The target is a putative TetR-family transcriptional regulator from Corynebacterium.

Target sequence: MRAEAHENRQAILIAAWRMFSTVGIDVSMRTIASEAGVGIGTLYRHFPTKQDLLTGLFDYGRERLIDIIDRHTAGWENAQQATEAWSSFVHSVAELQLGAIATQVVPTIVENLDFEADLVPRMNELMEQLERVLHRARRWNLLREDVDALHFHLGLAAITRPLPDTAQQFVPNYQPWLVETYIRGLKP

Starting nanobody, numbered sequentially like the target: QVQLQESGGGLVQAGGSLRLSCAASGSTSSINSMGWYRQAPGKLRELVAAILSNGKTNYADSVKGRFTISRDNAKNTVYLQMNSLKAEDTAVYYCNAKIIIGFFVLDYWGQGTQVTVSS

All structures and binding changes here are computed predictions, not measurements.

Up, down or flat: how does N58R affect predicted binding? Flat. The binder's Asn58, in CDR2, only grazes the target's Glu116. Arginine reaches along target residues Leu113 to Ala117, but despite the acidic side chains there it forms no salt bridge. The starting design remains the running best.

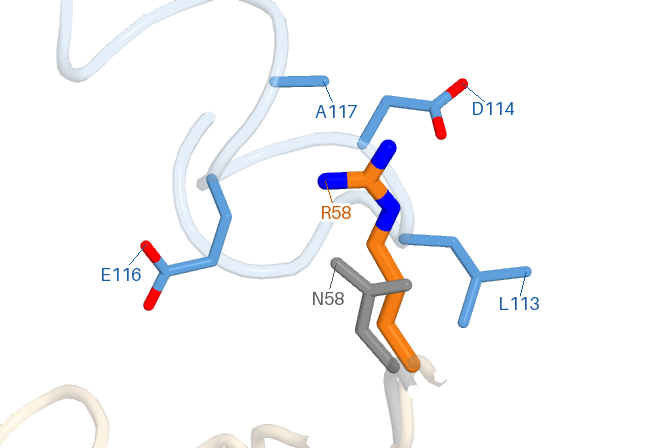
N58R beside target Leu113, Asp114, Glu116 and Ala117, with the old side chain gray, the new one orange and the target blue. The close-ups each come from a single predicted structure, whose polar contacts are dashed; the text follows the consensus of the predictions, so the two can differ.

Gain, loss or no change from G102D? A predicted gain. The binder's Gly102, in CDR3, has no side chain and only brushes the target. Aspartate rests against target Ala102 and His153 and hydrogen-bonds to the histidine. That polar link probably outweighs the contact lost between binder Ile101 and target Leu154. G102D is carried forward.

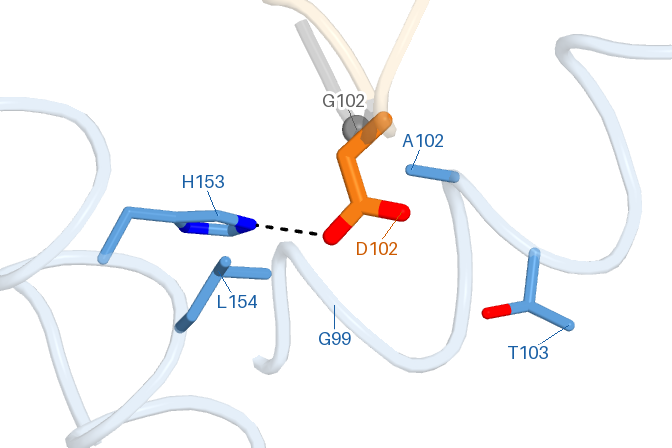
G102D with target Ala102, Thr103 and His153.

Is the variant with L52V and K98L predicted to bind more strongly? No, far more weakly. In the running best, Leu52 in CDR2 lies against target Phe115, and Lys98 in CDR3 against target Glu116 and Val120. The variant has no reliable docked position. Losing a positive charge beside a glutamate could be costly, but this step cannot separate the two mutations. Neither is kept.

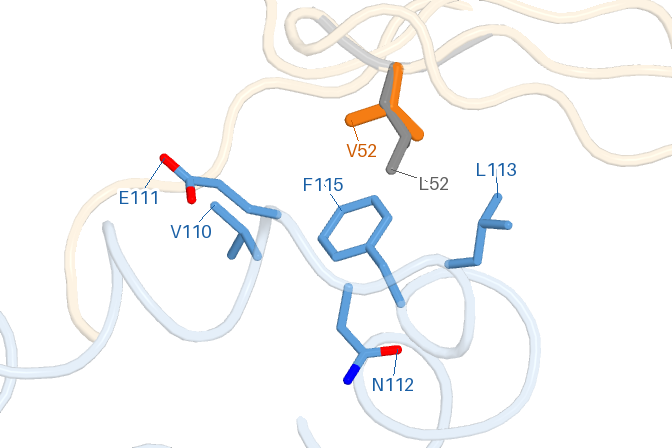
L52V overlaid on the earlier pose, near target Val110, Leu113 and Phe115.

Compared with the running best, does A50F improve binding? No, predicted binding declines sharply. The binder's small Ala50, in CDR2, sits against target Glu116, and with phenylalanine the complex cannot be modelled with confidence. The ring probably crowds the glutamate, so alanine stays.

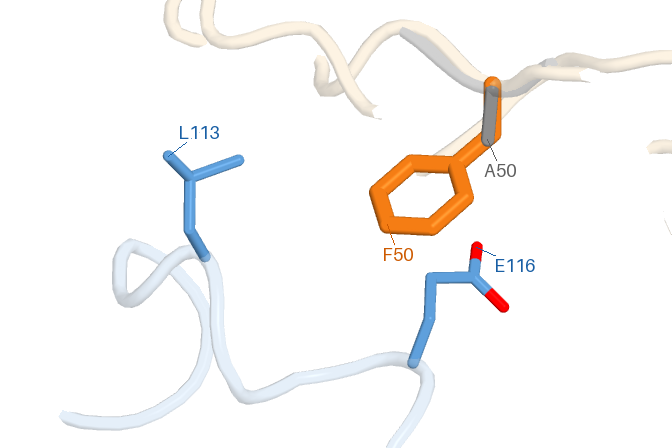
A50F overlaid on the earlier pose, near target Leu113 and Glu116.

Following I100L, how does the binder compare with the running best? It is predicted to bind comparably. Ile100, in CDR3, touches the target's hydrophobic Phe115 and Met123. Leucine, equally large and oily but differently branched, keeps only the Phe115 contact, at no evident cost. The mutation is not adopted.

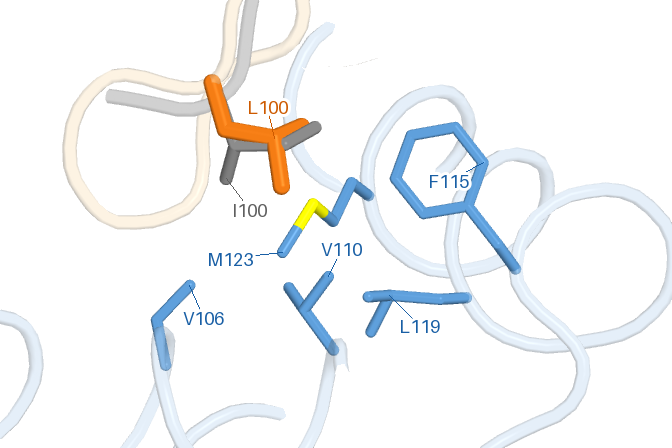
I100L with target Val106, Phe115 and Met123.

Does N54F send predicted binding up, down or leave it flat? Down, by a large margin. The binder's Asn54, in CDR2, hydrogen-bonds to the backbone of target Glu111. A phenylalanine side chain cannot make that bond and adds bulk, which may be why no dependable pose emerges. Asn54 stays.

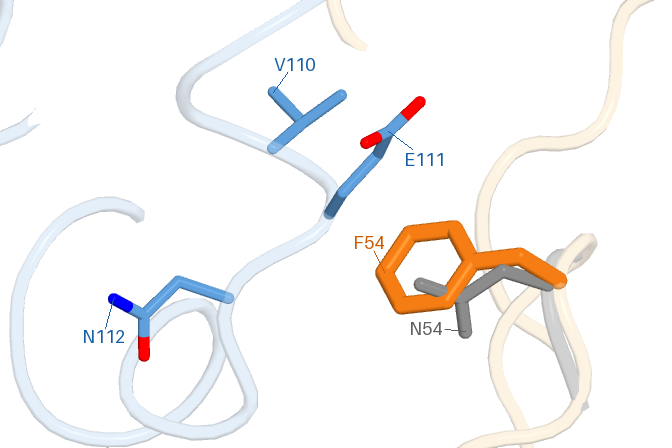
N54F overlaid on the earlier pose, near target Val110, Glu111 and Asn112.

Gain, loss or no change from F103L with F104S? No change is predicted. These two CDR3 rings lie against target helices: Phe103 on Phe58, Leu98, Ile101, Ala102 and Val106, and Phe104 on Met127, Leu130, Ala149, Leu150 and His153. The smaller Leu103 shifts to target Ala102, Met127 and His153, while Ser104 keeps Leu150 and hydrogen-bonds to His153. That bond may offset the lost hydrophobic packing. The running best stands.

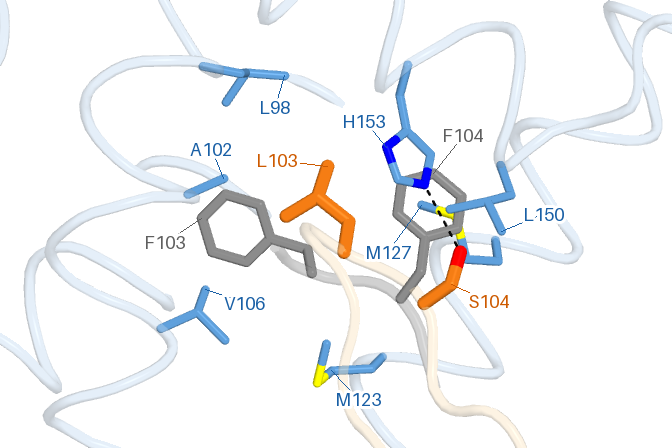
F103L and F104S with target Ala102, Met127, Leu150 and His153.

Is the I100R variant predicted to bind more strongly? No, more weakly. Arginine keeps isoleucine's contacts with target Phe115 and Met123 and adds Val106 and Val110. All four are hydrophobic, however, so the extra reach probably buries a charge without a partner. The mutation is dropped.

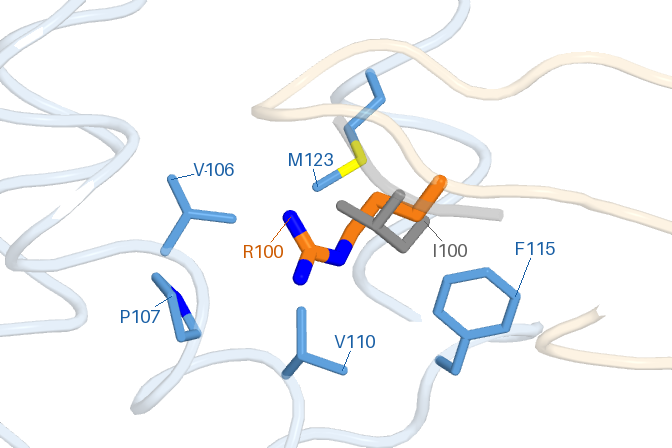
I100R with target Val106, Val110, Phe115 and Met123.

Do S33T and F103V together improve on the running best? No, predicted binding falls steeply. The binder's Ser33, in CDR1, touches target Phe115 and hydrogen-bonds to Glu116, while its Phe103 occupies the hydrophobic site around target Phe58 and Leu98. The variant yields no trustworthy pose. Threonine's extra methyl may crowd the first site, or valine may underfill the second. Both are discarded.

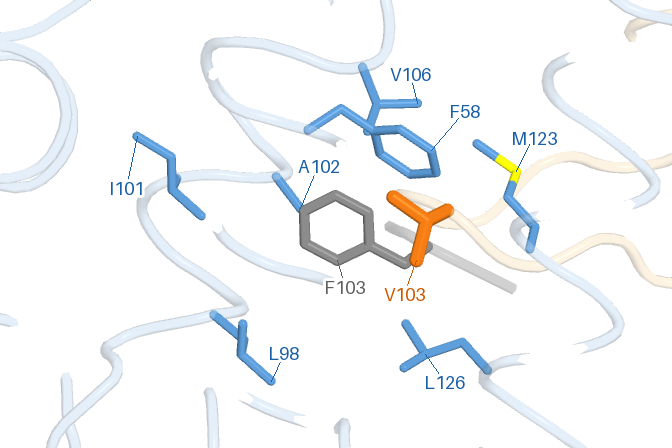
F103V overlaid on the earlier pose, near target Phe58, Leu98 and Ala102.

Following L52V alone, how does the binder compare with the running best? It is predicted to bind better. Valine keeps leucine's contact with target Phe115, and the gains appear nearby: binder Asn32 meets Phe115, and binder Asn58 hydrogen-bonds to target Asp114 and touches Glu116. The shorter side chain may let the binder settle closer to this target loop. It also points to K98L as the likely cause of the earlier pair's large loss. L52V is carried forward.

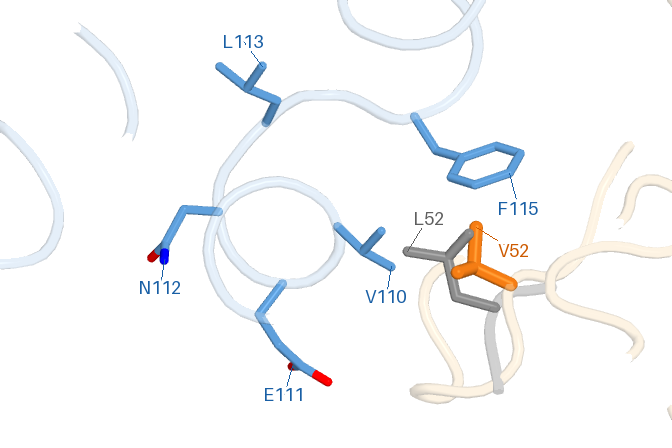
L52V with target Val110, Leu113 and Phe115.

Up, down or flat for T57L with I100L? Flat, in the prediction. Binder position 57, in CDR2, has no lasting contact with the target as either threonine or leucine. Leu100 adds target Val106 to isoleucine's Phe115 and Met123, and binder Lys98 forms a salt bridge with target Glu116. The contacts do not explain why this brings no benefit. Neither mutation is kept.

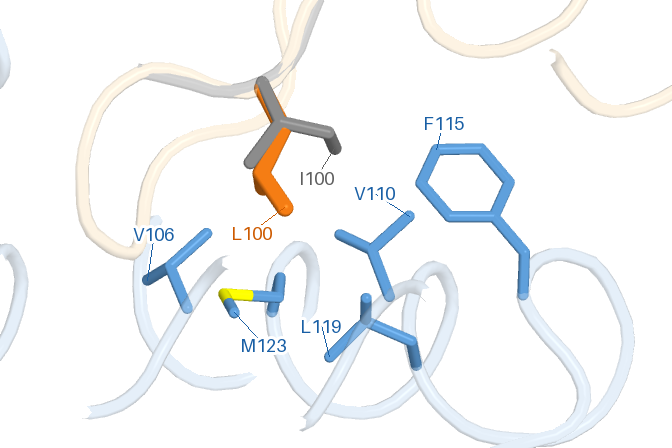
I100L with target Val106, Phe115 and Met123.

Gain, loss or no change from I100L alone, now that Val52 is in place? No predicted change. Leucine touches target Phe115 and Met123 just as isoleucine does, although the binder's framework residues Tyr37 and Leu47 lose contact with target Glu116. The two isomers seem interchangeable here, and the running best holds.

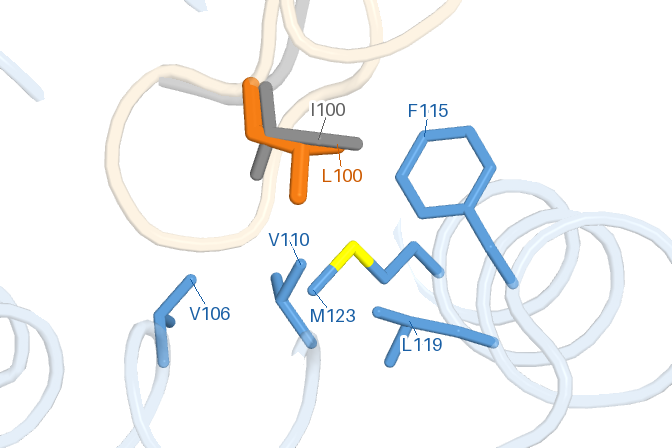
I100L with target Phe115, Leu119 and Met123.

Is the variant with F103L and F104I predicted to bind more strongly? No, more weakly. Of the ring's target partners, Leu103 retains only Leu98, losing Phe58, Ala102 and Val106. Ile104 holds target Met127, Leu150 and His153 but loses Leu130 and Ala149. Unlike the earlier serine, it offers no hydrogen bond in return, which may explain the decline. Both mutations are set aside.

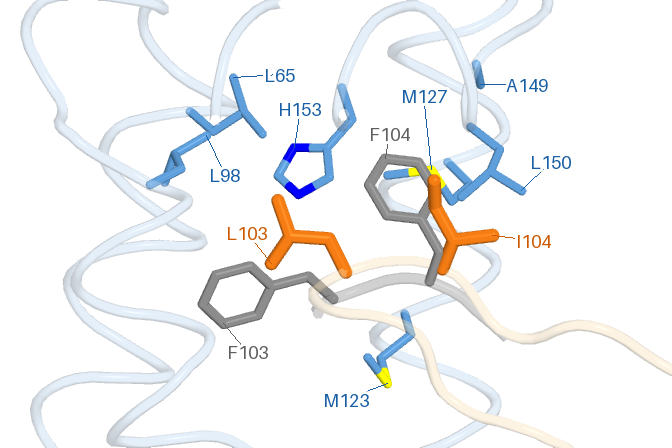
F103L and F104I with target Leu98, Met127, Leu150 and His153.

Compared with the running best, do V52I and D102G improve binding? No, binding is predicted to decline. Ile52 touches target Phe115 as valine does, but Gly102 gives up the hydrogen bond to target His153, and binder Asn58 loses its contact with Glu116. The loss fits the earlier gain from aspartate, though the larger residue at 52 may share the blame. Val52 and Asp102 stay.

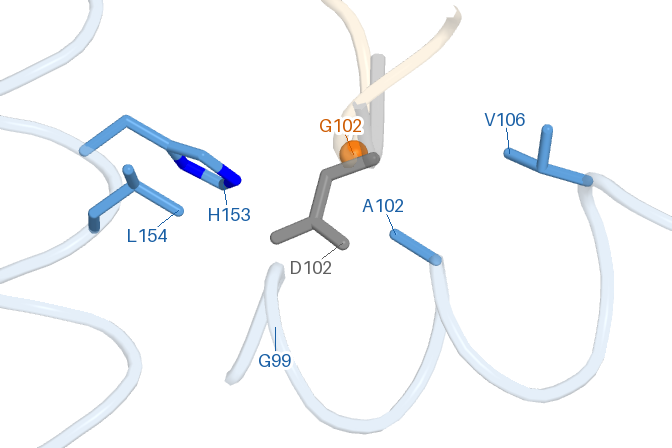
D102G with target Ala102, Val106 and His153.

Following I100L with F103Y, how does the binder compare with the running best? It is predicted to bind better. Tyrosine keeps an aromatic ring against target Phe58, Leu98 and Ala102 and adds a hydrogen bond to the Phe58 backbone. It leaves Val106 but reaches Gly61, Arg62, Met123 and Leu126. Leu100 trades target Met123 for Val106, and binder Asp102 gains hydrogen bonds to target Thr103. Since I100L alone is neutral in this background, tyrosine is the likely source of the gain. Both mutations are carried forward.

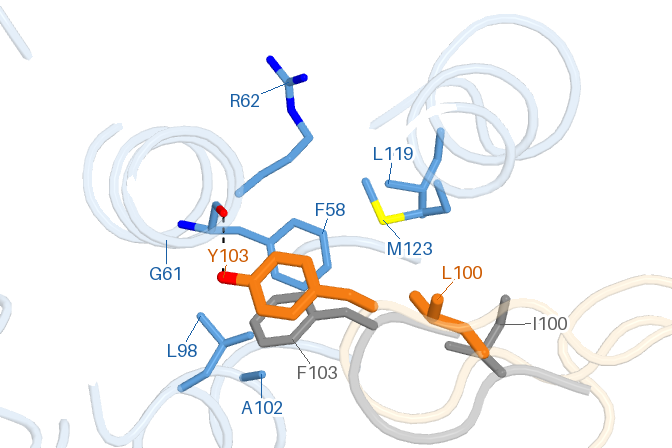
F103Y and I100L with target Phe58, Gly61, Arg62, Leu98 and Met123.

Up, down or flat: how does L106I affect predicted binding? Flat. The binder's Leu106, in CDR3, touches target Leu150, and isoleucine offers the same hydrophobic contact. Leucine is retained.

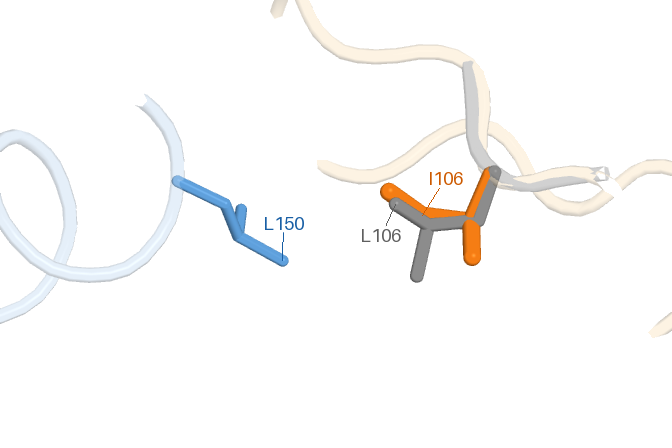
L106I with target Leu150.

The best design overall carries L52V, I100L, G102D and F103Y. It is predicted to bind far better than the starting nanobody, with a confidently modelled interface.

Final sequence: QVQLQESGGGLVQAGGSLRLSCAASGSTSSINSMGWYRQAPGKLRELVAAIVSNGKTNYADSVKGRFTISRDNAKNTVYLQMNSLKAEDTAVYYCNAKILIDYFVLDYWGQGTQVTVSS

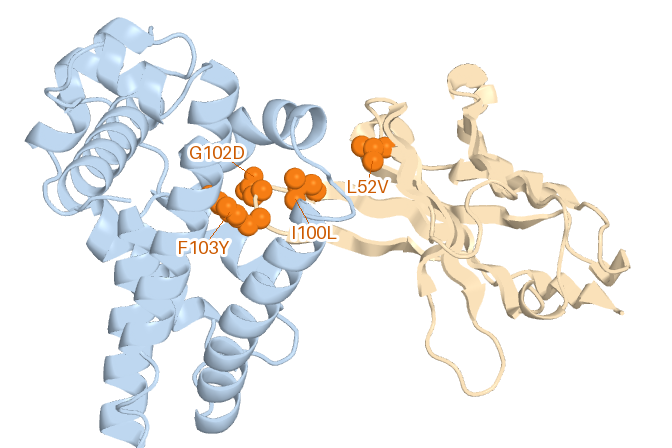
The final complex, with the target pale blue, the binder pale orange and the side chains that differ from the start as orange spheres.

The predictions favor a binder that grips two parts of this target. Against the helices, CDR3 does best with tyrosine at 103, which combines hydrophobic packing with a bond to the target's Phe58 backbone, and aspartate at 102, which bonds to target Thr103 and His153. Position 100 takes leucine or isoleucine, and hydrophobic Phe104, Val105 and Leu106 complete this face. Shrinking both 103 and 104 is tolerated only in the variant where Ser104 supplies a hydrogen bond.

Around the target loop from Asp114 to Glu116, the predictions favor small residues, with alanine at binder position 50 and valine at 52. They also favor keeping the binder's polar partners: Ser33 and Lys98 for Glu116, Asn58 for Asp114, and Asn54 for the backbone of Val110 and Glu111. They argue against a bulky ring at 50 or 54, arginine among the hydrophobic residues around 100 and, by inference, losing the positive charge at 98.